# Computational notebook: a nanobody against a blue copper domain

The target was the blue (type 1) copper domain-containing protein from Bdellovibrionales.

Target sequence: MKYAILVCLMFSAHVQAGEHTVTQKDKKFSQTEIKIKVGDSISFKNDEKDVTHNVYSLGPTNEFELKSQAPGEVSKVEFKKPGTTDVECAIHTGMKLKVTVEK

Starting nanobody: QVQLQESGGGLVQAGGSLRLSCAASGRTSSIYRMGWFRQAPGTEREFVAAILLKTGSTYYADSVKGRFTISIDKAKNTVYLQMNSLKPEDTAVYYCAAFAAEYRGGRRDYWGQGTQVTVSS

In silico complex, binder last:
Amino acid sequence: MKYAILVCLMFSAHVQAGEHTVTQKDKKFSQTEIKIKVGDSISFKNDEKDVTHNVYSLGPTNEFELKSQAPGEVSKVEFKKPGTTDVECAIHTGMKLKVTVEK
Amino acid sequence: QVQLQESGGGLVQAGGSLRLSCAASGRTSSIYRMGWFRQAPGTEREFVAAILLKTGSTYYADSVKGRFTISIDKAKNTVYLQMNSLKPEDTAVYYCAAFAAEYRGGRRDYWGQGTQVTVSS
């Protein structure tokens, strides 16, 4: 009696999270709003020559604070919850970015 | 609505100290950031210091770092600016600002009427 063992190979399709970039220059974010998917990340790059920034989100979803961010620094933030939040600089009141995170 | 009342301004000699106070009243539970700005005649209003209420993190303009300290008494909804080693260049009207989340999302800023600080040589 011969037994044939069928081995099923399961291939998992890995959905890659999107990676986005937002720069700060001339005391502005590179855009005023951005739409991303849950699990995506945004890299915040301080592209100033000699200006320090801060980048924070107030929540209630996707709260974060990137303390002081010196010129040339890049900081990556993952957005794990759906919703819209405002990202601001605590130093420059005119710097605002609306992030909309979609399912 | 948020109302801000500043106090503690005045005339002081160079090298001296002053402490500014800003009491917030009204719908204060939505305030997430408070800070101080200043404006000298013929200039734009400039950032001095800020504090994030949730974390207590503080930020300062380079021109005041090491000399000024922002702090908050959360029970009184009052932010302070301790100003030490004052210089004539610190002469300005100092404005308190509060930044609040709106009911339907979005953000709004509120400003006090300002208090004069004059630093003489």
């Amino acid at each position: 009696m011969k037994y044939a063992i069928l081995v099923c190979l399961m291939f998992s399709a890995h959905v890659q999270a999107g990676e986005h970039t937002v720069t700060q220059k001339d005391k502005k974010f590179s855009q005023t709003e951005i739409k991303i998917k849950v699990g995506d990340s945004i890299s915040f790059k301080n592209d100033e020559k000699d200006v320090t920034h801060n980048v924070y989100s107030l929540g209630p979803t996707n709260e974060f604070e990137l303390k002081s961010q010196a010129p040339g620094e890049v900081s990556k933030v993952e957005f794990k919850k759906p919703g819209t939040t405002d990202v601001e600089c605590a130093i420059h009141t005119g710097m605002k970015l609306k992030v909309t995170v979609e399912k | 609505q948020v109302q801000l009342q500043e106090s503690g301004g005045g005339l002081v000699q160079a090298g001296g100290s002053l402490r500014l106070s800003c009491a917030a009243s009204g719908r204060t539970s939505s305030i997430y950031r408070m800070g101080w700005f200043r404006q000298a005649p013929g200039t734009e209003r400039e950032f001095v210091a800020a504090i994030l209420l949730k974390t207590g993190s503080t930020y300062y303009a380079d021109s005041v770092k090491g000399r000024f300290t922002i702090s908050i008494d959360k029970a009184k909804n009052t932010v302070y600016l301790q100003m030490n080693s004052l210089k004539p260049e610190d002469t300005a009207v100092y404005y308190c600002a509060a930044f609040a989340a709106e009911y339907r999302g979005g953000r709004r800023d509120y400003w006090g009427q300002g208090t004069q600080v004059t630093v003489s040589s």

## The site and the starting contacts

Every structure, contact and ranking described here was computed, and nothing was measured at the bench, so any effect on binding is a prediction. Residues were numbered sequentially along each chain, not by an antibody scheme.

The site on the target combined acidic residues (D86, E88, E63, E65), two lysines (K67, K96) and a more greasy surface formed by Y56, L58, A90, I91 and T93.

In the starting model, CDR1 of the binder put Y32 against target L58 and E88, with a hydrogen bond to E88. Binder R33 formed a salt bridge with E88 and hydrogen bonds to Y56 and the backbone of C89. In CDR2, L52 lay on Y56 and E65, K54 paired with E63, and T55, S57 and Y59 supplied hydrogen bonds. In CDR3, F99 rested on T93, while R107 formed salt bridges with D86 and E88. Framework residues F37 and F47 met T93 and I91.

Each design was built on the best one so far, called the parent, and replaced it only if it ranked higher.

## The far side of CDR2: S57 and Y59

The first mutation was S57R in the binder's CDR2, and the design ranked far lower than the parent. The small S57 had hydrogen-bonded to target E65 and K67. The arginine could not be placed with confidence, so its contacts could not be read. A likely reason is size: a long side chain had to fit where a very short one had been. The starting design remained the parent.

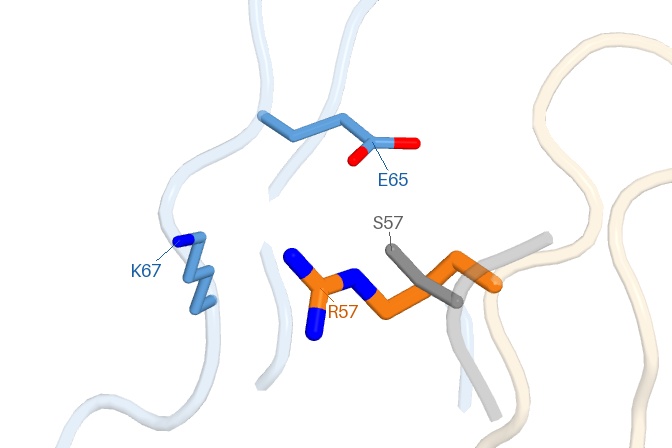
Close-up of S57R, with the old side chain in gray, the new one in orange and target residues E65 and K67 in blue. Each close-up shows one of several predicted models, with close polar atoms joined by dashes; the text goes by what most predictions agree on, which may be fewer bonds.

Next came Y59F, also in CDR2, and it was inferior by the score. Y59 had hydrogen-bonded to target N54 and E65 while lying against N54, K67 and A90. F59 still touched N54, E65 and A90, but without either hydrogen bond, and neighboring S57 lost its bond to K67. The change perhaps left a purely greasy ring facing the polar N54 and E65. The parent was unchanged.

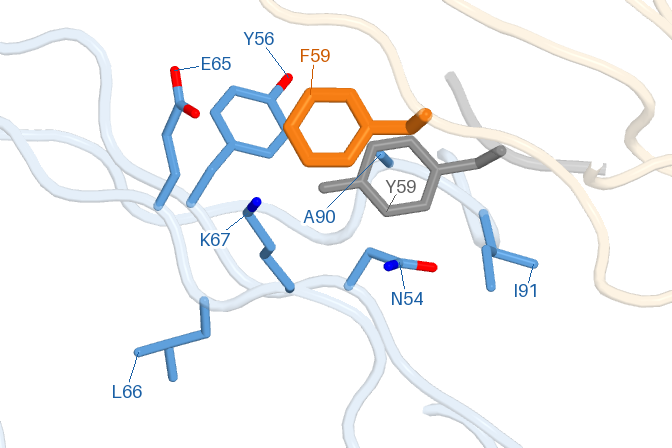
Close-up of Y59F, with target residues N54, Y56, E65, L66, K67, A90 and I91.

## M34 and the end of CDR3

Two mutations were made together, M34F in CDR1 and D109E in CDR3, and the pair ranked higher than the parent. Neither M34 nor F34 had a steady contact with the target. D109 had none either, whereas E109 just reached target T93. That slight touch hardly explains the gain, and the pair was not split, so neither mutation can be credited. The design carrying F34 and E109 became the new parent.

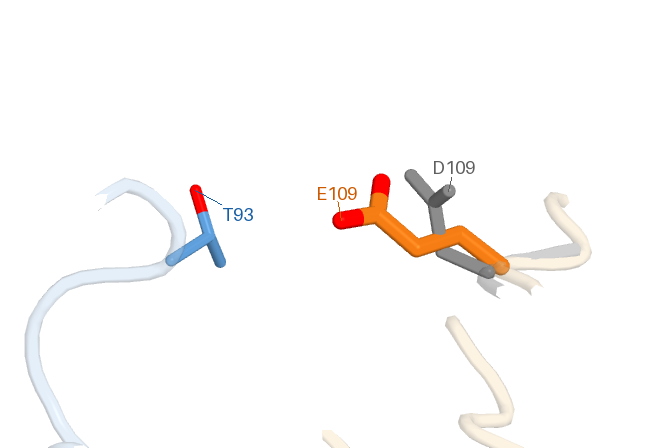
Close-up of D109E, with target residue T93.

## R33 in CDR1

With R33L, predicted affinity fell steeply. In the parent, R33 hydrogen-bonded to target Y56, formed a salt bridge with E88 and lay against A90. L33 kept only the A90 contact, although binder R107 now touched T93. Leucine has no charge to offer an acidic partner, which probably accounts for much of the loss. The parent stayed as it was.

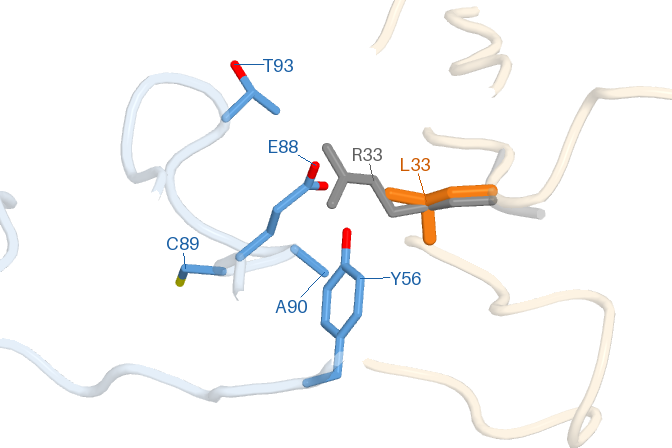
Close-up of R33L, with target residues Y56, E88, C89, A90 and T93.

The same position was then changed to proline, R33P, and this design too was far inferior by the score. The proline was not modelled confidently enough for its contacts to be described. Like leucine, it is uncharged and cannot replace the salt bridge to target E88, the simplest inference that covers both results. The parent was again kept.

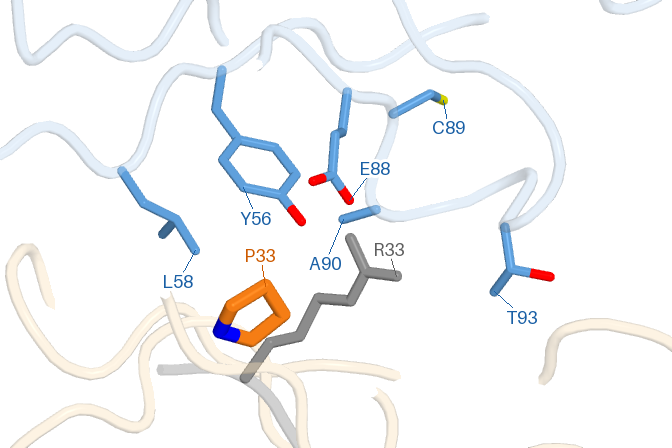
Close-up of R33P, with target residues Y56, L58, E88, C89, A90 and T93.

## The near side of CDR2: A50, L52, K54 and T55

A50D and T55Y were introduced together in CDR2, and the design ranked far below the parent. A50 had only grazed target A90, and T55 had hydrogen-bonded to E65. Neither new side chain had a dependable position in the model. One possible problem was a charged aspartate placed near the nonpolar A90, but this design alone could not say which mutation did the harm. The parent did not change.

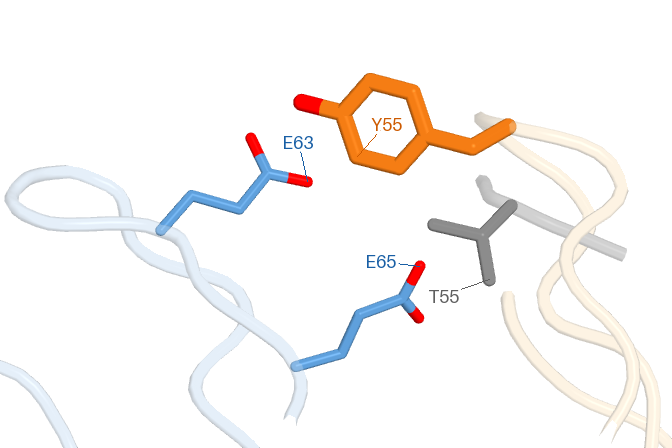
Close-up of T55Y as modelled in the design that also carried A50D, with target residues E63 and E65.

T55Y was then made alone, and it was superior by the score. Where T55 had made one hydrogen bond to target E65, Y55 lay across Y56, F64 and E65. Its side chain also hydrogen-bonded to target S57 and to the backbone of S57 and F64. Binder L52 gained contact with A90. Tyrosine's broad ring and polar hydroxyl plausibly suited this mixed surface. The result also pointed to A50D as the harmful part of the previous pair. Y55 was carried forward in the new parent.

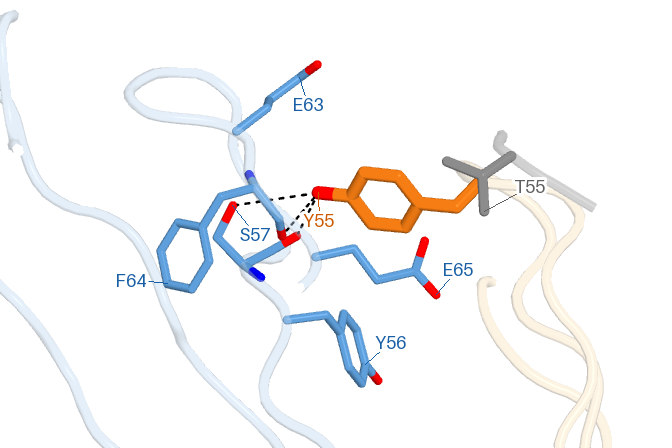
Close-up of T55Y made alone, with target residues Y56, S57, E63, F64 and E65.

The following design joined L52T in CDR2 with R107Y in CDR3, and predicted affinity dropped severely. L52 had rested on target Y56 and A90. R107 had touched L58 and formed salt bridges with D86 and E88, though it also sat near the like-charged K96. Neither replacement was placed reliably. The pair removed a greasy contact and a positive charge at once, so the loss could not be divided between them. The parent held.

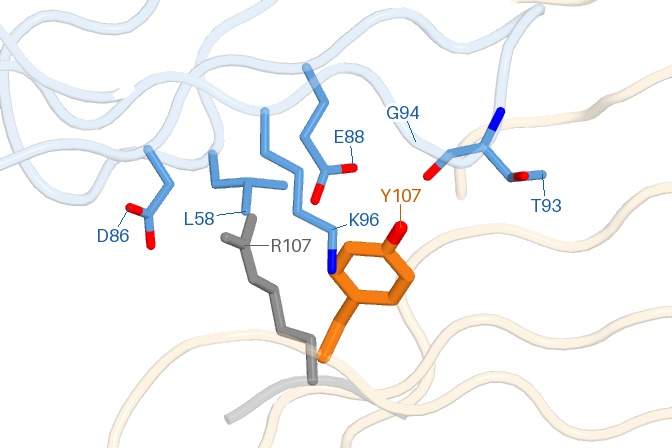
Close-up of R107Y, the variant laid onto the earlier design's pose, with target residues L58, D86, E88, T93, G94 and K96.

Y55I put a branched aliphatic side chain where the new tyrosine had been, and the design ranked far lower. I55 touched only target E65. The contacts with Y56 and F64 were gone, as were the hydrogen bonds to S57 and the backbone of F64, and binder L52 drew away from A90. Isoleucine has neither an aromatic ring nor a hydroxyl, which fits the loss. Y55 therefore stayed in the parent.

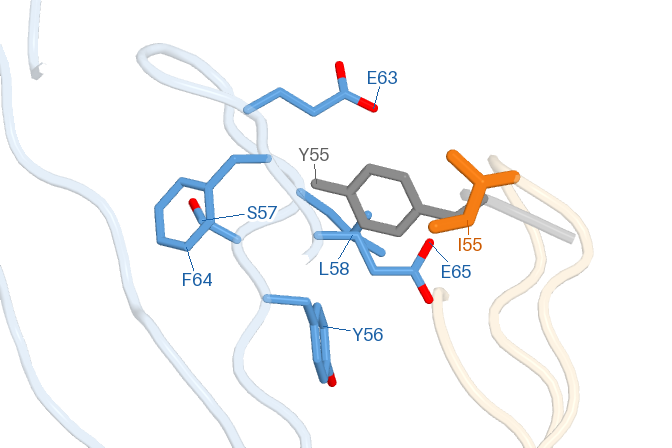
Close-up of Y55I, with target residues Y56, S57, L58, E63, F64 and E65.

K54S shortened a charged side chain in CDR2, and the score was practically level with the parent's. K54 had formed a salt bridge with target E63, while S54 had no steady contact. The lost charge pair apparently contributed little to the predicted affinity. With no gain to carry forward, K54 was retained.

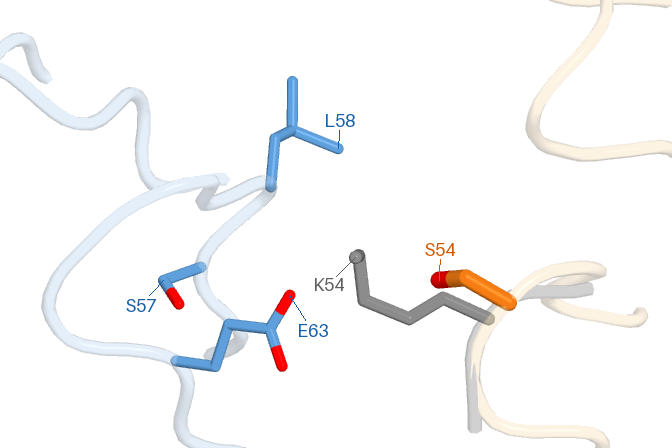
Close-up of K54S, with target residues S57, L58 and E63.

## CDR3 beside T93, D86 and K96

F99G and R107G together stripped two large side chains from CDR3, and this design was superior by the score. F99 had lain on target T93, and R107 had formed salt bridges with D86 and E88. G99 made no steady contact and G107 only brushed E88 and K96, but the backbone of binder G106 now hydrogen-bonded to D86. Not every change looked helpful: R33 lost its bond to the backbone of C89 and came near K96, and E109 came near E88, both like-charge approaches. Removing R107 also took a positive charge away from K96, which may have offset part of the loss. The two glycines were not tested apart. Both entered the new parent.

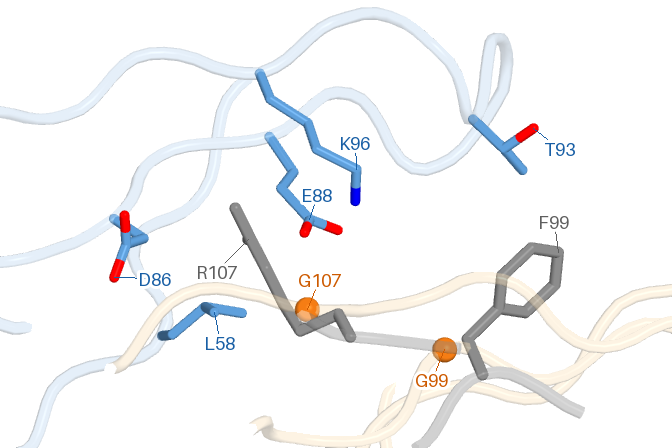
Close-up of R107G and F99G, with target residues L58, D86, E88, T93 and K96.

## CDR2 on the new parent

L52P left predicted affinity far below the parent's. P52 still lay on target Y56 but lost A90, which binder A50 touched instead. At a distance, E109 lost its salt bridge with K96 as well as its close approach to E88. These shifts seem small beside the size of the drop. Proline's rigid ring may have disturbed the shape of the loop, though the contacts do not prove it. The parent kept L52.

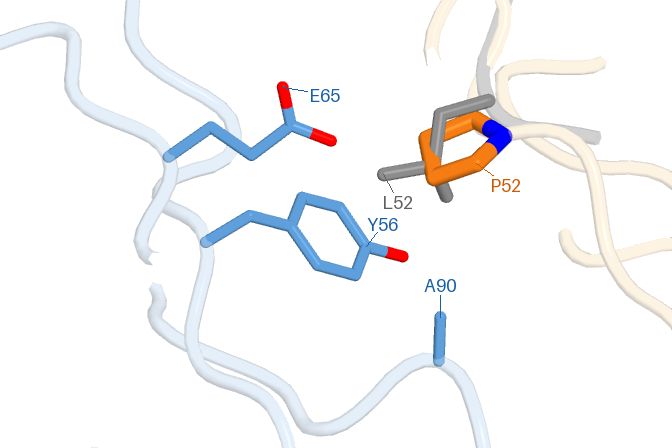
Close-up of L52P, with target residues Y56, E65 and A90.

At K54, threonine was tried next as K54T, and the ranking was about the same as the parent's. T54 barely met target E63 and could not form the salt bridge. L52 and Y59 of the binder also lost their contacts with A90. As with serine, the missing charge made little difference to the prediction. The lysine was retained.

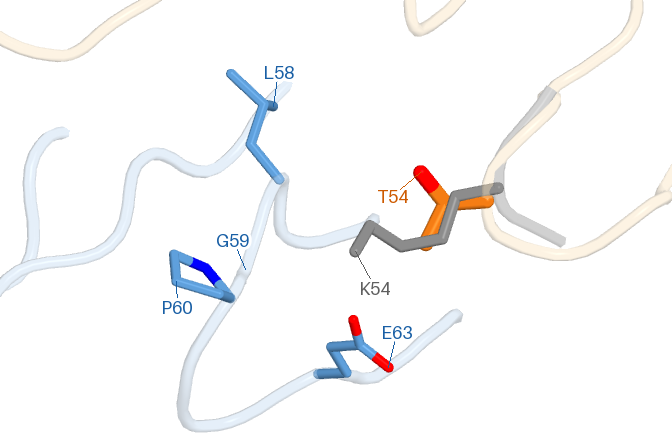
Close-up of K54T, with target residues L58, G59, P60 and E63.

S57R was made again, now on the changed parent, and again it was far inferior by the score. Binder S57 was hydrogen-bonded to target E65 in this parent, and the arginine once more lacked a trustworthy position. Size remains a reasonable explanation, since the altered surroundings had not made the long side chain acceptable. The parent continued with S57.

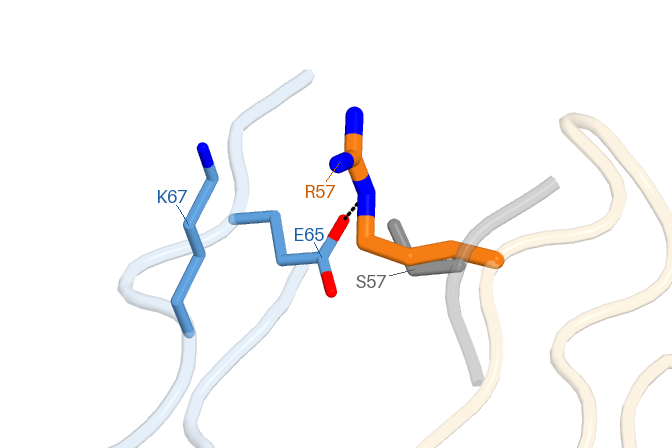
Close-up of S57R on the later parent, with target residues E65 and K67.

Y59I then replaced the CDR2 tyrosine with isoleucine, and the design ranked higher than the parent. The hydrogen bonds to target N54 and E65 disappeared, yet I59 lay on N54, A90 and I91. Binder Y55 gained contact with E63, the backbone of G107 hydrogen-bonded to K96, and L52 lost A90. A compact greasy side chain probably suited the nonpolar A90 and I91. Losing the hydroxyl could not by itself explain the earlier Y59F result, because isoleucine lacks it too, but the two were tested on different parents. I59 joined the new parent.

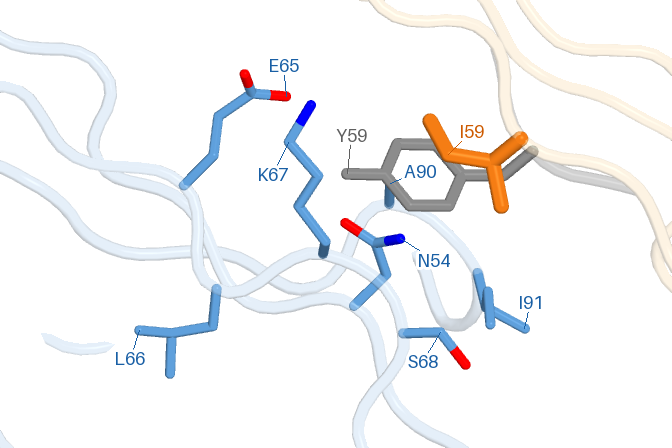
Close-up of Y59I, with target residues N54, E65, L66, K67, S68, A90 and I91.

## Y32 in CDR1 and E109 in CDR3

Y32S cut the CDR1 tyrosine down to a small polar side chain, and predicted affinity fell heavily. Y32 had lain against target Y56, L58 and E88 and hydrogen-bonded to E88. S32 only just touched L58, and the backbone bond from binder G107 to K96 was lost. Serine was probably too small to cover the surface under the ring. Y32 remained in the parent.

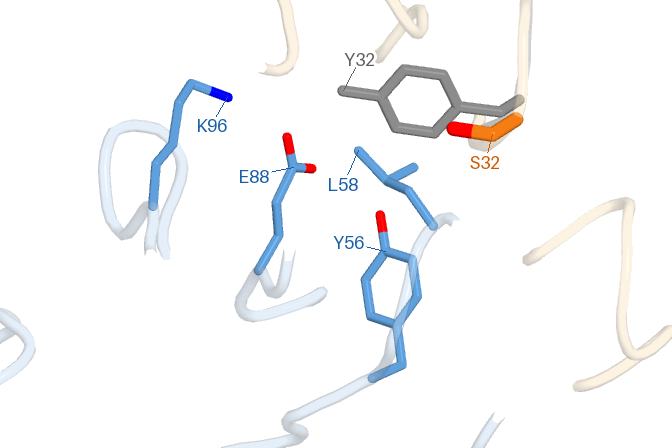
Close-up of Y32S, with target residues Y56, L58, E88 and K96.

Y32N and R33N were made together in CDR1, and the design ranked far lower. The parent's Y32 contacts were at stake, along with R33's hydrogen bond to target Y56 and salt bridge with E88. Neither asparagine had a position that could be relied on. Asparagine is polar but has neither a ring nor a charge, so it could not replace what either residue offered. The shares of the loss remain unknown, and the parent was left alone.

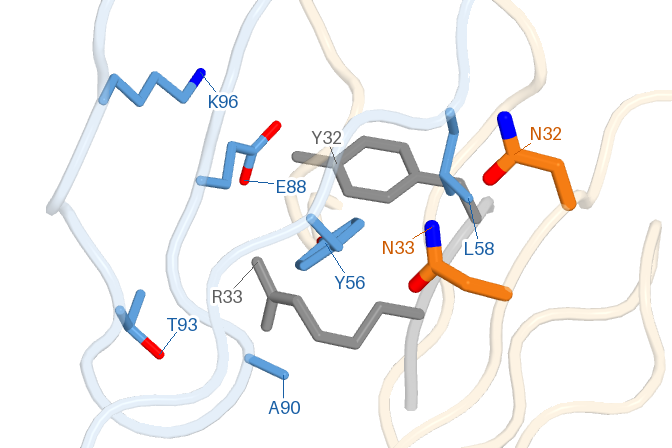
Close-up of Y32N and R33N, with target residues Y56, L58, E88, A90, T93 and K96.

Y32D was paired with G105R in CDR3, and the result was far inferior by the score. D32 scarcely reached target L58, having lost Y56 and E88. G105 had brushed D86, but R105 had no steady contact. Binder Y55 also lost its hydrogen bond to S57 and its contact with E63, while L52 regained A90. An aspartate near acidic E88 was an unfavorable charge match, though R105 may have contributed to the loss. The parent was not replaced.

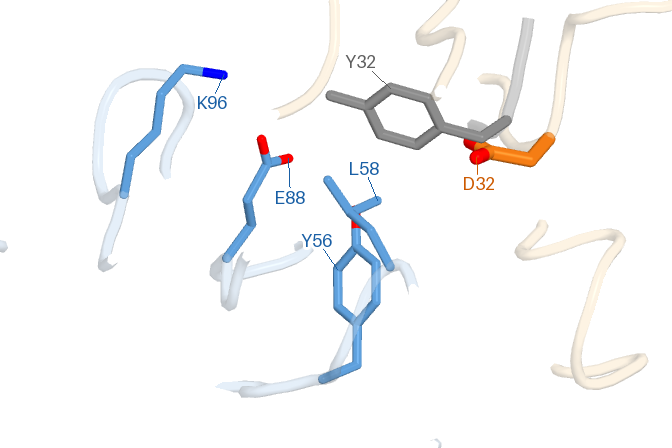
Close-up of Y32D, with target residues Y56, L58, E88 and K96.

E109N removed a negative charge from CDR3, and predicted affinity was essentially unchanged. E109 had lain on target T93, and N109's side chain hydrogen-bonded to the backbone of T93. Binder R33 gained contact with T93 and L52 with A90, while I59 lost I91. These gains and losses may have roughly balanced. E109 stayed in place.

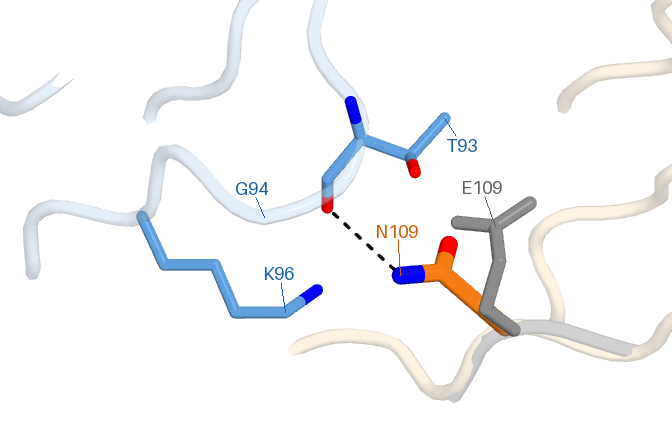
Close-up of E109N, with target residues T93, G94 and K96.

## The final design

The best design was therefore the parent that had gained Y59I. Relative to the start it carried M34F, T55Y, Y59I, F99G, R107G and D109E, and it ranked far higher. Its interface was predicted with confidence.

Final sequence: QVQLQESGGGLVQAGGSLRLSCAASGRTSSIYRFGWFRQAPGTEREFVAAILLKYGSTIYADSVKGRFTISIDKAKNTVYLQMNSLKPEDTAVYYCAAGAAEYRGGGREYWGQGTQVTVSS

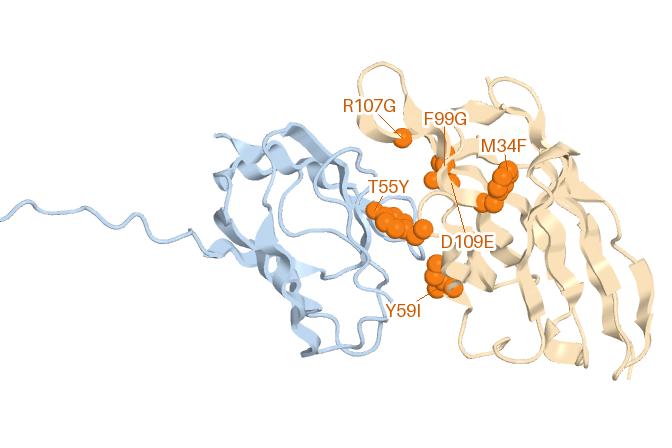
The whole final complex, with the target in pale blue, the binder in pale orange and the side chains that differ from the start as orange spheres.

## What this target wants from a binder

The predictions favored a CDR1 that kept Y32 and R33. At 32, an aromatic side chain with a hydroxyl covered target Y56 and L58 and reached E88; serine alone was far worse, and asparagine and aspartate failed in combinations. At 33, a positive charge answered E88. Leucine and proline each cost a great deal, and asparagine did no better alongside Y32N.

In CDR2, position 55 favored tyrosine, which spread over Y56, F64 and E65 and hydrogen-bonded nearby. Threonine ranked lower and isoleucine far lower. Position 52 favored leucine against Y56. Proline was strongly disfavored, and threonine was tried only beside R107Y, so its own effect is unknown. Position 57 favored small serine over arginine on both parents, though no other small residue was tried. At 59, isoleucine suited A90 and I91 on the later parent, while phenylalanine had been inferior to tyrosine on the first. Position 54 was permissive: lysine, serine and threonine ranked about alike, despite the salt bridge to E63. At 50, aspartate was best avoided, judging by how well T55Y did without it.

In CDR3, the predictions favored glycine at 99 and 107 as a pair, with backbone contacts to D86 and K96 in the final model. How much each glycine contributed is unresolved. Position 109 accepted glutamate or asparagine near T93, but the earlier gain from D109E came together with M34F. The harm seen with G105R came with Y32D, so position 105 remains an open question. F37 and F47 touched T93 and I91 throughout the starting and final models, but were never varied.

Taken together, the predictions favored a tyrosine and an arginine in CDR1 facing Y56 and E88, a snug CDR2 built around Y55 and L52, and a slim CDR3. They spoke against long side chains at 57, the loss of positive charge at 33 and the loss of the aromatic ring at 32 or 55.